Q: The target is a YbaB/EbfC family nucleoid-associated protein from Nonomuraea: MSDFYPEDLERITARAEEMLVHVERLKGEIDVVVGRGEAADGQVRVTAAASGRLMDVTLAPRALRLDAQKLAEAVLRAAQEAHDDAARQVDTIMAGPGTRQDDLDDERFAGLMEAFEASMDEQLQALEERHRHAP

The starting design is a 67-residue minibinder: SEEDEILRTIEITAGIVARLVEITAEIVEAMPPGENRDRAQRQLERLRRLLARYERALAEAARERAR

The two are predicted to dock like this:
């Protein structure tokens, strides 16, 4: 049976901390996303968060000359555009190499998790063996 | 002692994983539906399973020490 390797755990811990830095950066970029949409020749403007939640609706004075139904349709179109724009920004953030420090992907994440699980199994077994041999 | 070192390492690592769970969950909630969100959700579930293992290990160690 292989011996317990503290250096391997320290390496795994350091990689986990690097992942934490990366994930915190992604959150920060997502938090500042503002999707924008317009309709009625710019008279209706809408902004949305990354999730698609609407943040603001702005009407130019001329927008109030529209029929109520036409104004409602313009607001809906602007809101849909804002939602789609926010989604495109999130997709860019998640795909862009400039937002990743170590270029991590699903396979690298899975490998890190498996290494953690294996290390945990070894540590638990080491604790059990010490308890069995202790007076 | 060596047991104390093992337990301290487990505690530190559990804290990091808990932070990853927290932030990853916030990211998933902030994302629009789609393939990127589904991928992040799968990563989140793996992190939660790992955290639960660390938490069980620490709880068991605490019970052994209290005896």
């Amino acid at each position: 049976m292989s011996d317990f390797y503290p250096e391997d755990l320290e390496r795994i811990t350091a990689r986990a901390e690097e992942m934490l830095v990366h994930v915190e950066r992604l959150k920060g970029e997502i938090d500042v996303v503002v999707g924008r949409g317009e309709a009625a020749d710019g008279q209706v403007r809408v902004t949305a968060a990354a999730s698609g939640r609407l943040m603001d609706v702005t009407l130019a004075p001329r927008a109030l000359r529209l029929d109520a139904q036409k104004l409602a349709e313009a607001v809906l179109r602007a809101a849909q555009e804002a939602h789609d724009d926010a989604a495109r920004q999130v997709d860019t953030i998640m795909a862009g190499p400039g937002t990743r420090q170590d270029d991590l992907d699903d396979e690298r994440f899975a490998g890190l998790m498996e290494a953690f699980e294996a290390s945990m199994d070894e540590q638990l077994q080491a604790l059990e063996e010490r308890h069995r041999h202790a007076p | 002692s060596e047991e104390d070192e093992i337990l301290r390492t487990i505690e530190i690592t559990a804290g990091i994983v808990a932070r990853l769970v927290e932030i990853t969950a916030e990211i998933v909630e902030a994302m629009p539906p789609g393939e990127n969100r589904d991928r992040a959700q799968r990563q989140l579930e793996r992190l939660r399973r790992l955290l639960a293992r660390y938490e069980r290990a620490l709880a068991e160690a605490a019970r052994e020490r209290a005896r």

Where does it sit?

A: Its two helices lie against a mostly helical site. The target offers hydrophobic patches around L20 and V23, V90 and M94, and F109 through L127, bordered by charged side chains. All structures and binding effects here come from computational prediction, not measurement.

Q: What does the first step, I to W at binder position 23, do?

A: It is expected to reduce affinity, so the starting design remains the current lead. In the first helix, I23 rests against the target's V23, E24 and K27. Tryptophan keeps those neighbours and adds a hydrogen bond to E24, so the contacts don't explain the loss.

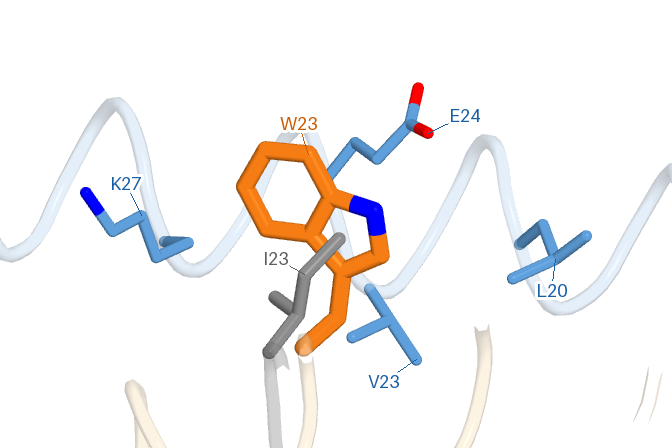
I to W at position 23, with the old side chain gray, the new one orange, and target residues L20, V23, E24 and K27 blue. Here and below, any dashes link polar atoms that lie close in one sampled model; the text follows the consensus of the predictions, so the two can differ.

Q: And E to D at position 2?

A: Predicted affinity is about the same, and E2 stays. Either acid forms a salt bridge from the start of the first helix to the target's R130, suggesting that length matters little here.

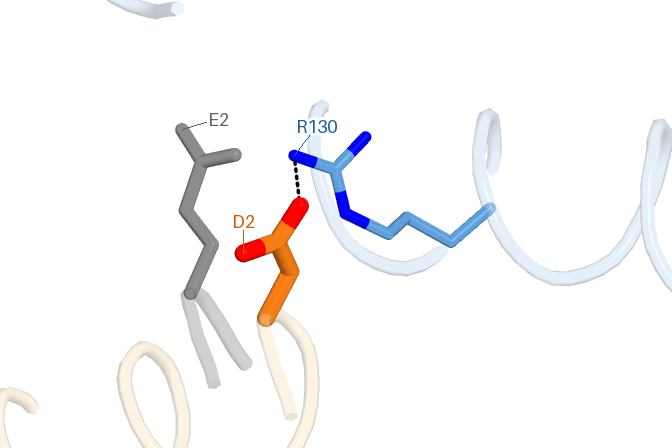
E to D at position 2, beside target R130.

Q: What about T to V at position 9 with I to F at position 10?

A: No real change in affinity is expected, and neither is kept. V9 adds the target's F4 to its L9 contact, while F10 reaches beyond target Q123 to M120 and L124. Elsewhere, binder E3 loses its hydrogen bond to target H131 and binder E26 its salt bridge to target K27, perhaps offsetting the extra packing.

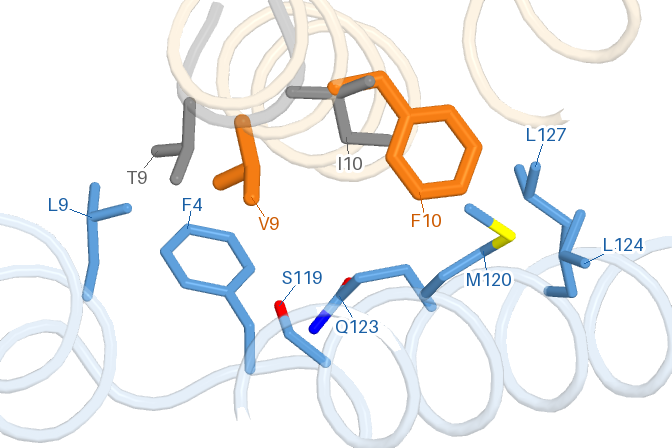
T to V at position 9 and I to F at position 10, with target residues including F4, L9, M120, Q123 and L124.

Q: Suppose T to N at position 9 comes with M to I at position 31.

A: That pair is expected to enhance affinity, and both enter the current lead. N9 touches the target's L9, as threonine does. In the binder's loop, I31 keeps methionine's contacts with target V90 and M94 and adds target I30. A branched side chain may fit that hydrophobic patch better, but neither replacement can be credited alone.

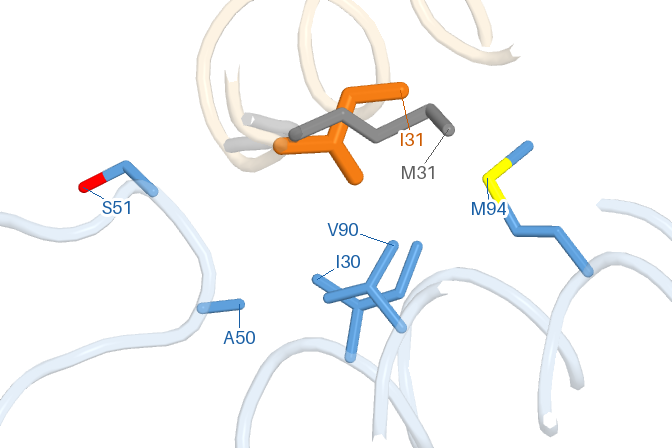
M to I at position 31, among target I30, A50, S51, V90 and M94.

Q: How does L to M at position 47 fare?

A: It leaves expected affinity essentially unchanged, so leucine stays. Both side chains reach from the second helix to the target's F109 and M113.

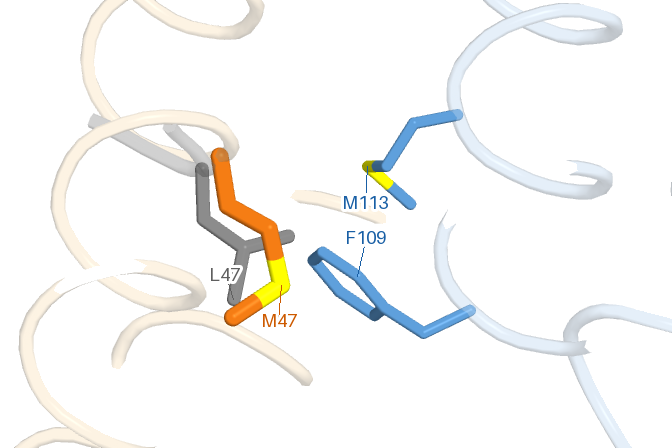
L to M at position 47, against target F109 and M113.

Q: And Q to N at position 43, a turn away?

A: This replacement is expected to enhance affinity and is carried forward. Both amides touch the target's F109, so the local contacts offer no explanation. On the other helix, binder T13 gains a hydrogen bond to target T13, and binder I16 gains target E17 and L20, while binder T13 and V17 lose target F116. The shorter side chain may let the binder settle differently.

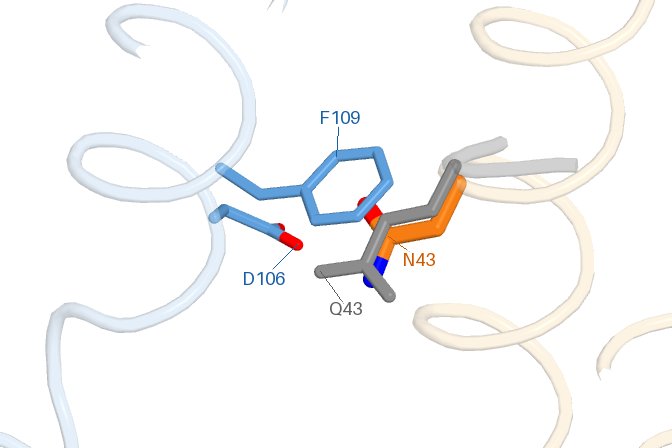
Q to N at position 43, near target D106 and F109.

Q: What happens with L to F at position 47?

A: Enhanced affinity is expected, and F47 joins the current lead. The ring retains the target's F109 and M113 and also reaches its M19. Neither leucine nor methionine makes that contact, so the larger aromatic group plausibly fills the space between target helices better. Binder N9 also gains hydrogen bonds to the target's Q123 and L9 backbone.

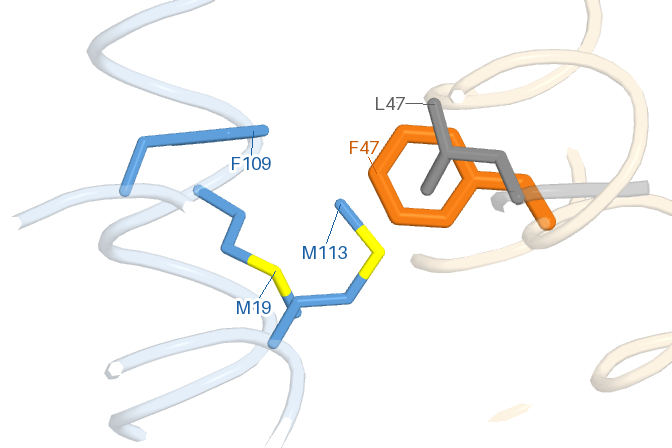
L to F at position 47, with target M19, F109 and M113.

Q: What does E to H at position 29 do?

A: Predicted affinity hardly moves, and E29 stays. Near the end of the first helix, either residue only grazes the target's S51.

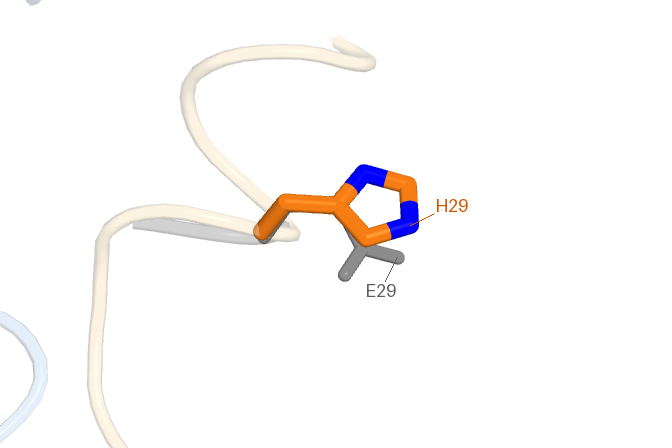
E to H at position 29, with no target residue close enough to draw.

Q: And A to S at position 61?

A: This step is expected to be neutral for affinity and is not kept. Alanine, late in the second helix, brushes the target's H131. Serine brushes target L127 too, but makes no firm contact.

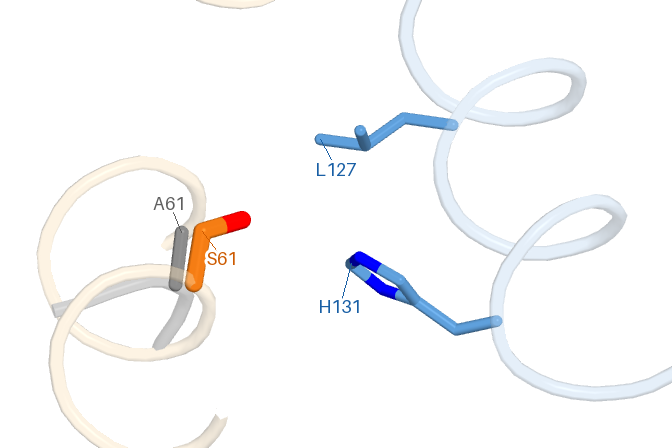
A to S at position 61, near target L127 and H131.

Q: What about I to K at position 12 with T to I at position 24?

A: Together they are expected to reduce affinity greatly, and both are dropped. Position 12 only skims the target's T13 before and after, while I24 loses threonine's faint contact with target V23. Elsewhere, the hydrogen bond between the two chains' T13 residues disappears, as do binder R46's salt bridge to target E114 and binder Y54's contact with target L124. The new charge or bulk may disturb how the helices sit, but the blame cannot be divided.

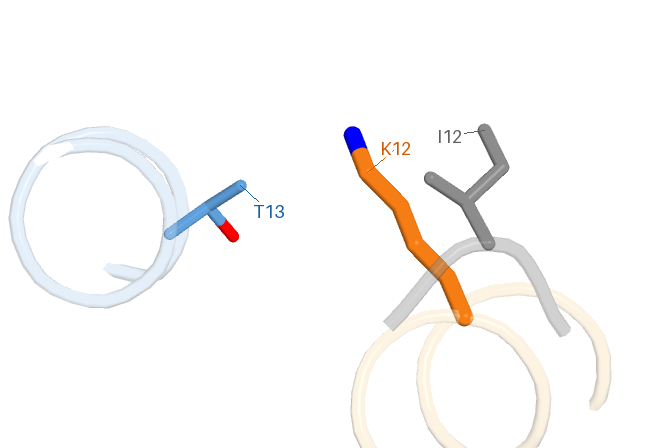
I to K at position 12, beside target T13.

Q: How about E to I at position 2 with I to S at position 6?

A: Reduced affinity is expected, so the current lead stands. I2 cannot form glutamate's salt bridge to the target's R130. Small, polar S6 gives up isoleucine's packing against target A126 and L127, and binder E3 and L7 lose L127 too. This end of the helix seems to lose both charge pairing and hydrophobic support.

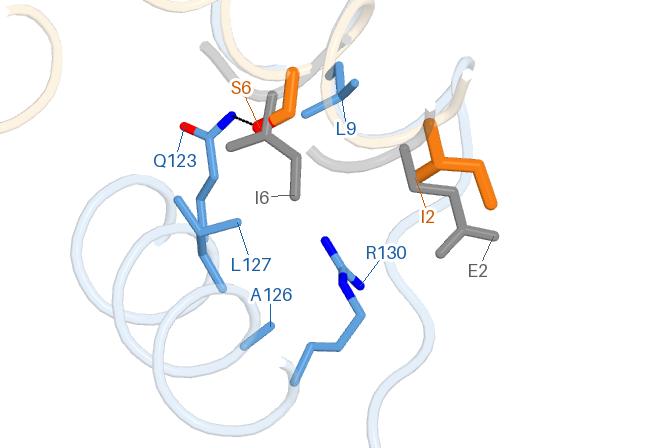
E to I at position 2 and I to S at position 6, with target L9, Q123, A126, L127 and R130.

Q: What comes of E to N at position 60?

A: Affinity is predicted to stay level, and E60 remains. Asparagine removes a negative charge close to the target's E128 but finds no lasting contact. Binder E64 also loses its hydrogen bond to target H131, possibly cancelling any relief.

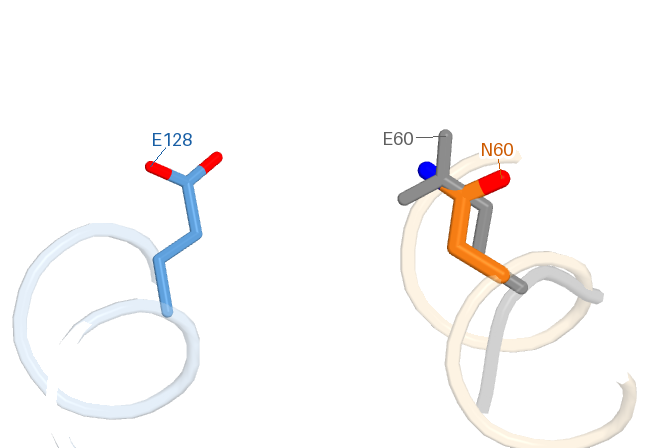
E to N at position 60, near target E128.

Q: And R to A at position 39?

A: Little effect on affinity is expected, and R39 stays. Alanine loses arginine's salt bridge to the target's D106 and adds nothing, which suggests that this bridge contributes little.

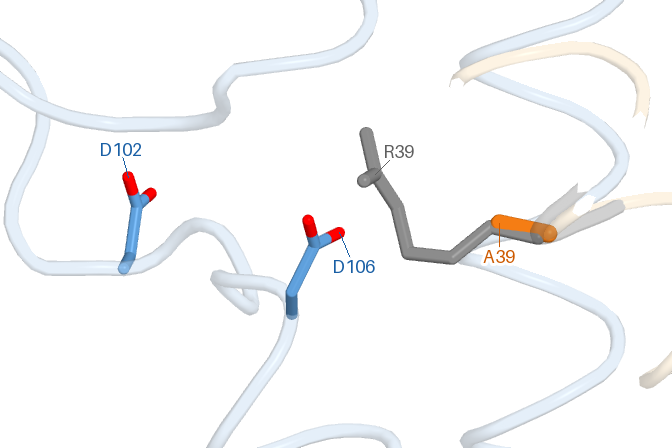
R to A at position 39, with target D102 and D106.

Q: What about T to V at position 24?

A: It is expected to leave affinity much as it is, so threonine remains. Valine, similar in size but nonpolar, sits more snugly against the target's V23. Meanwhile, binder R46 and R53 lose salt bridges to target E114 and E117, respectively, which may balance that gain.

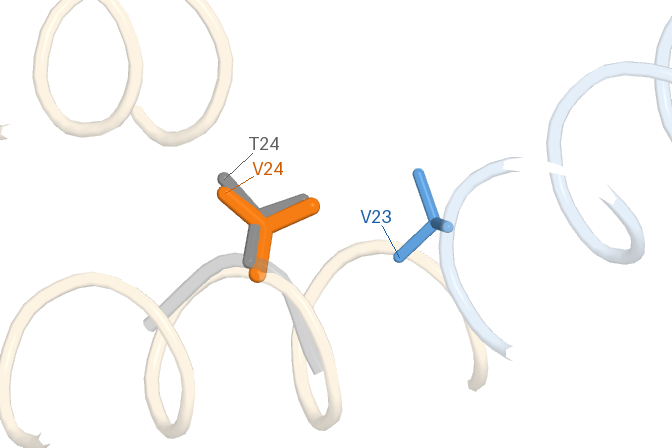
T to V at position 24, beside target V23.

Q: Suppose N to F at position 9 comes with N to Q at position 43.

A: The combination is expected to reduce affinity, and both asparagines stay. In the current lead, N9 hydrogen-bonds to the target's T13, Q123 and L9 backbone. Phenylalanine still touches L9, but its ring cannot make those bonds. Q43 trades target M113 for F109 and undoes an earlier favorable replacement, so either change could contribute.

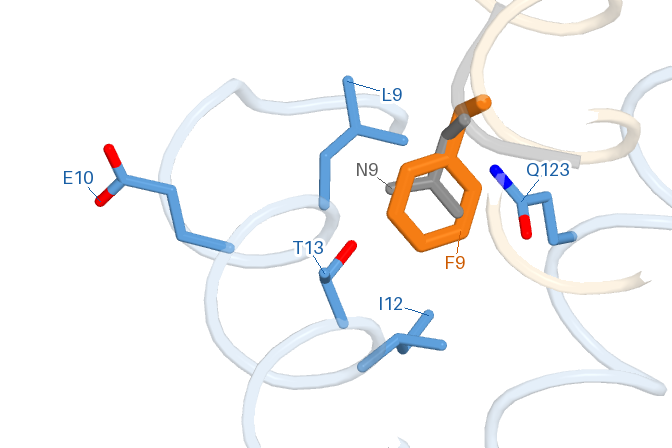
N to F at position 9, among target L9, E10, I12, T13 and Q123.

Q: What does I to H at both positions 10 and 16 do?

A: This step is expected to reduce affinity and is discarded. H10 still meets the target's Q123. H16 keeps target A16 and E17 and gains a hydrogen bond to E17, but loses target L20. Binder I6 also loses target A126 and L127. The new polar bond may not repay the lost hydrophobic contact, though neither histidine is tested alone.

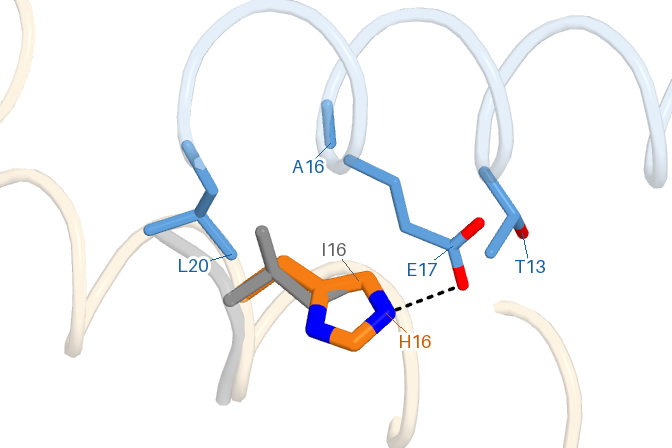
I to H at position 16, with target T13, A16, E17 and L20.

Q: And E to L at position 5 with E to K at position 26?

A: Expected affinity is about the same, and neither is adopted. Either residue at position 5 only grazes the target's L9. K26 still lies against target K27 but loses the salt bridge, so that pairing appears dispensable in this combination.

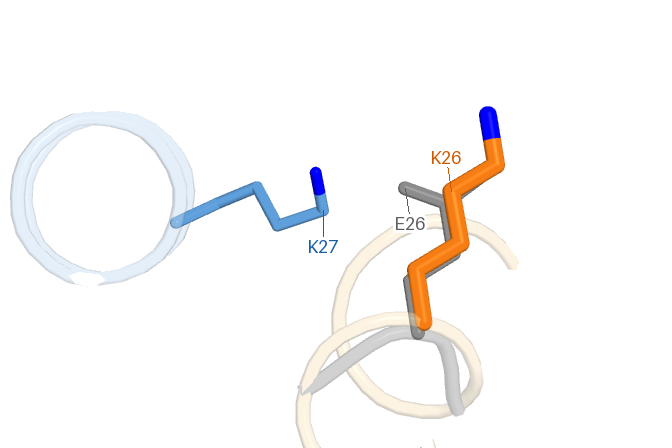
E to K at position 26, beside target K27.

Q: How does A to M at position 30 fare?

A: No appreciable shift in affinity is predicted, so alanine stays. The backbone hydrogen bond to the target's S51 survives, and methionine adds contacts with target K27, I30 and D31. Why these bring no benefit is unclear.

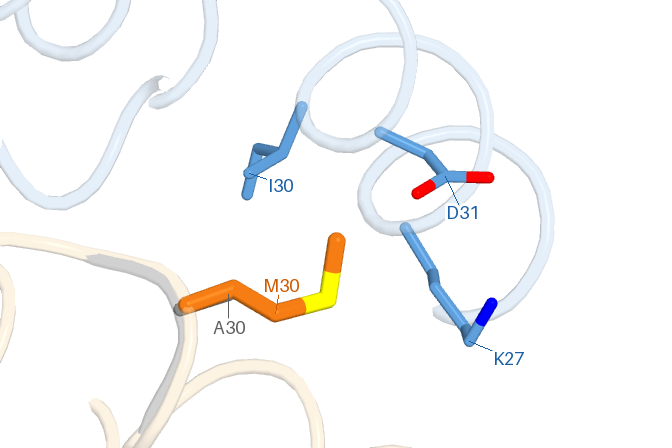
A to M at position 30, with target K27, I30 and D31.

Q: What about E to R at position 29?

A: It is expected to make little difference to affinity, and the current lead stands. Arginine loses glutamate's faint contact with the target's S51. Together with the histidine result, this suggests that charge matters little here.

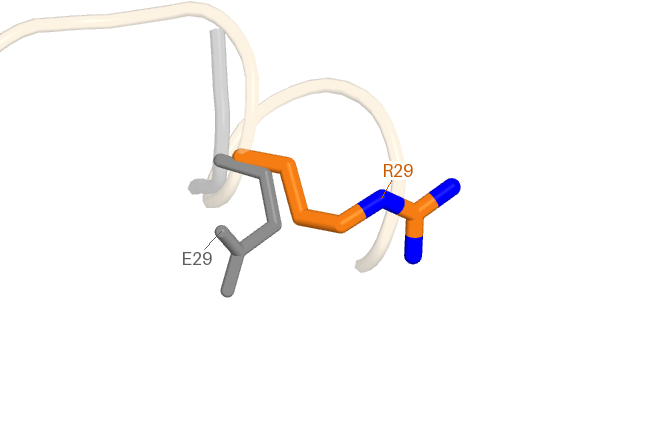
E to R at position 29, with no target residue near enough to show.

Q: Which design is best overall?

A: The one carrying T to N at position 9, M to I at position 31, Q to N at position 43 and L to F at position 47: SEEDEILRNIEITAGIVARLVEITAEIVEAIPPGENRDRAQRNLERFRRLLARYERALAEAARERAR

Together, these replacements are expected to enhance affinity greatly over the start, and the interface is predicted with confidence.

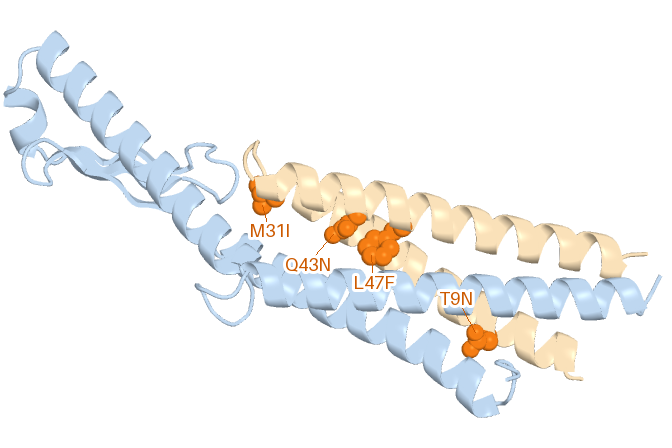
The whole final complex, with the target pale blue, the binder pale orange and side chains that differ from the start as orange spheres.

Q: So what does this target want from a binder?

A: The predictions favor a long hydrophobic face. On the binder's first helix, I6 and L7 cover target L127, while I16, L20, I23 and I27 follow the target from A16 to I30. In the loop, branched I31, which arrives together with N9, meets target I30 and V90. On the second helix, aromatic F47 spans target M19, F109 and M113, and the binder's L50 and Y54 cover target F116 and M120. Short amides are favored at binder position 43 and, with less direct evidence, at position 9, where asparagine makes hydrogen bonds.

The predictions disfavor tryptophan at binder position 23 and the pairs K12 with I24, I2 with S6, F9 with Q43, and H10 with H16. They are largely indifferent to the charge changes at positions 26, 29, 39 and 60, and extra contacts alone do not guarantee higher predicted affinity.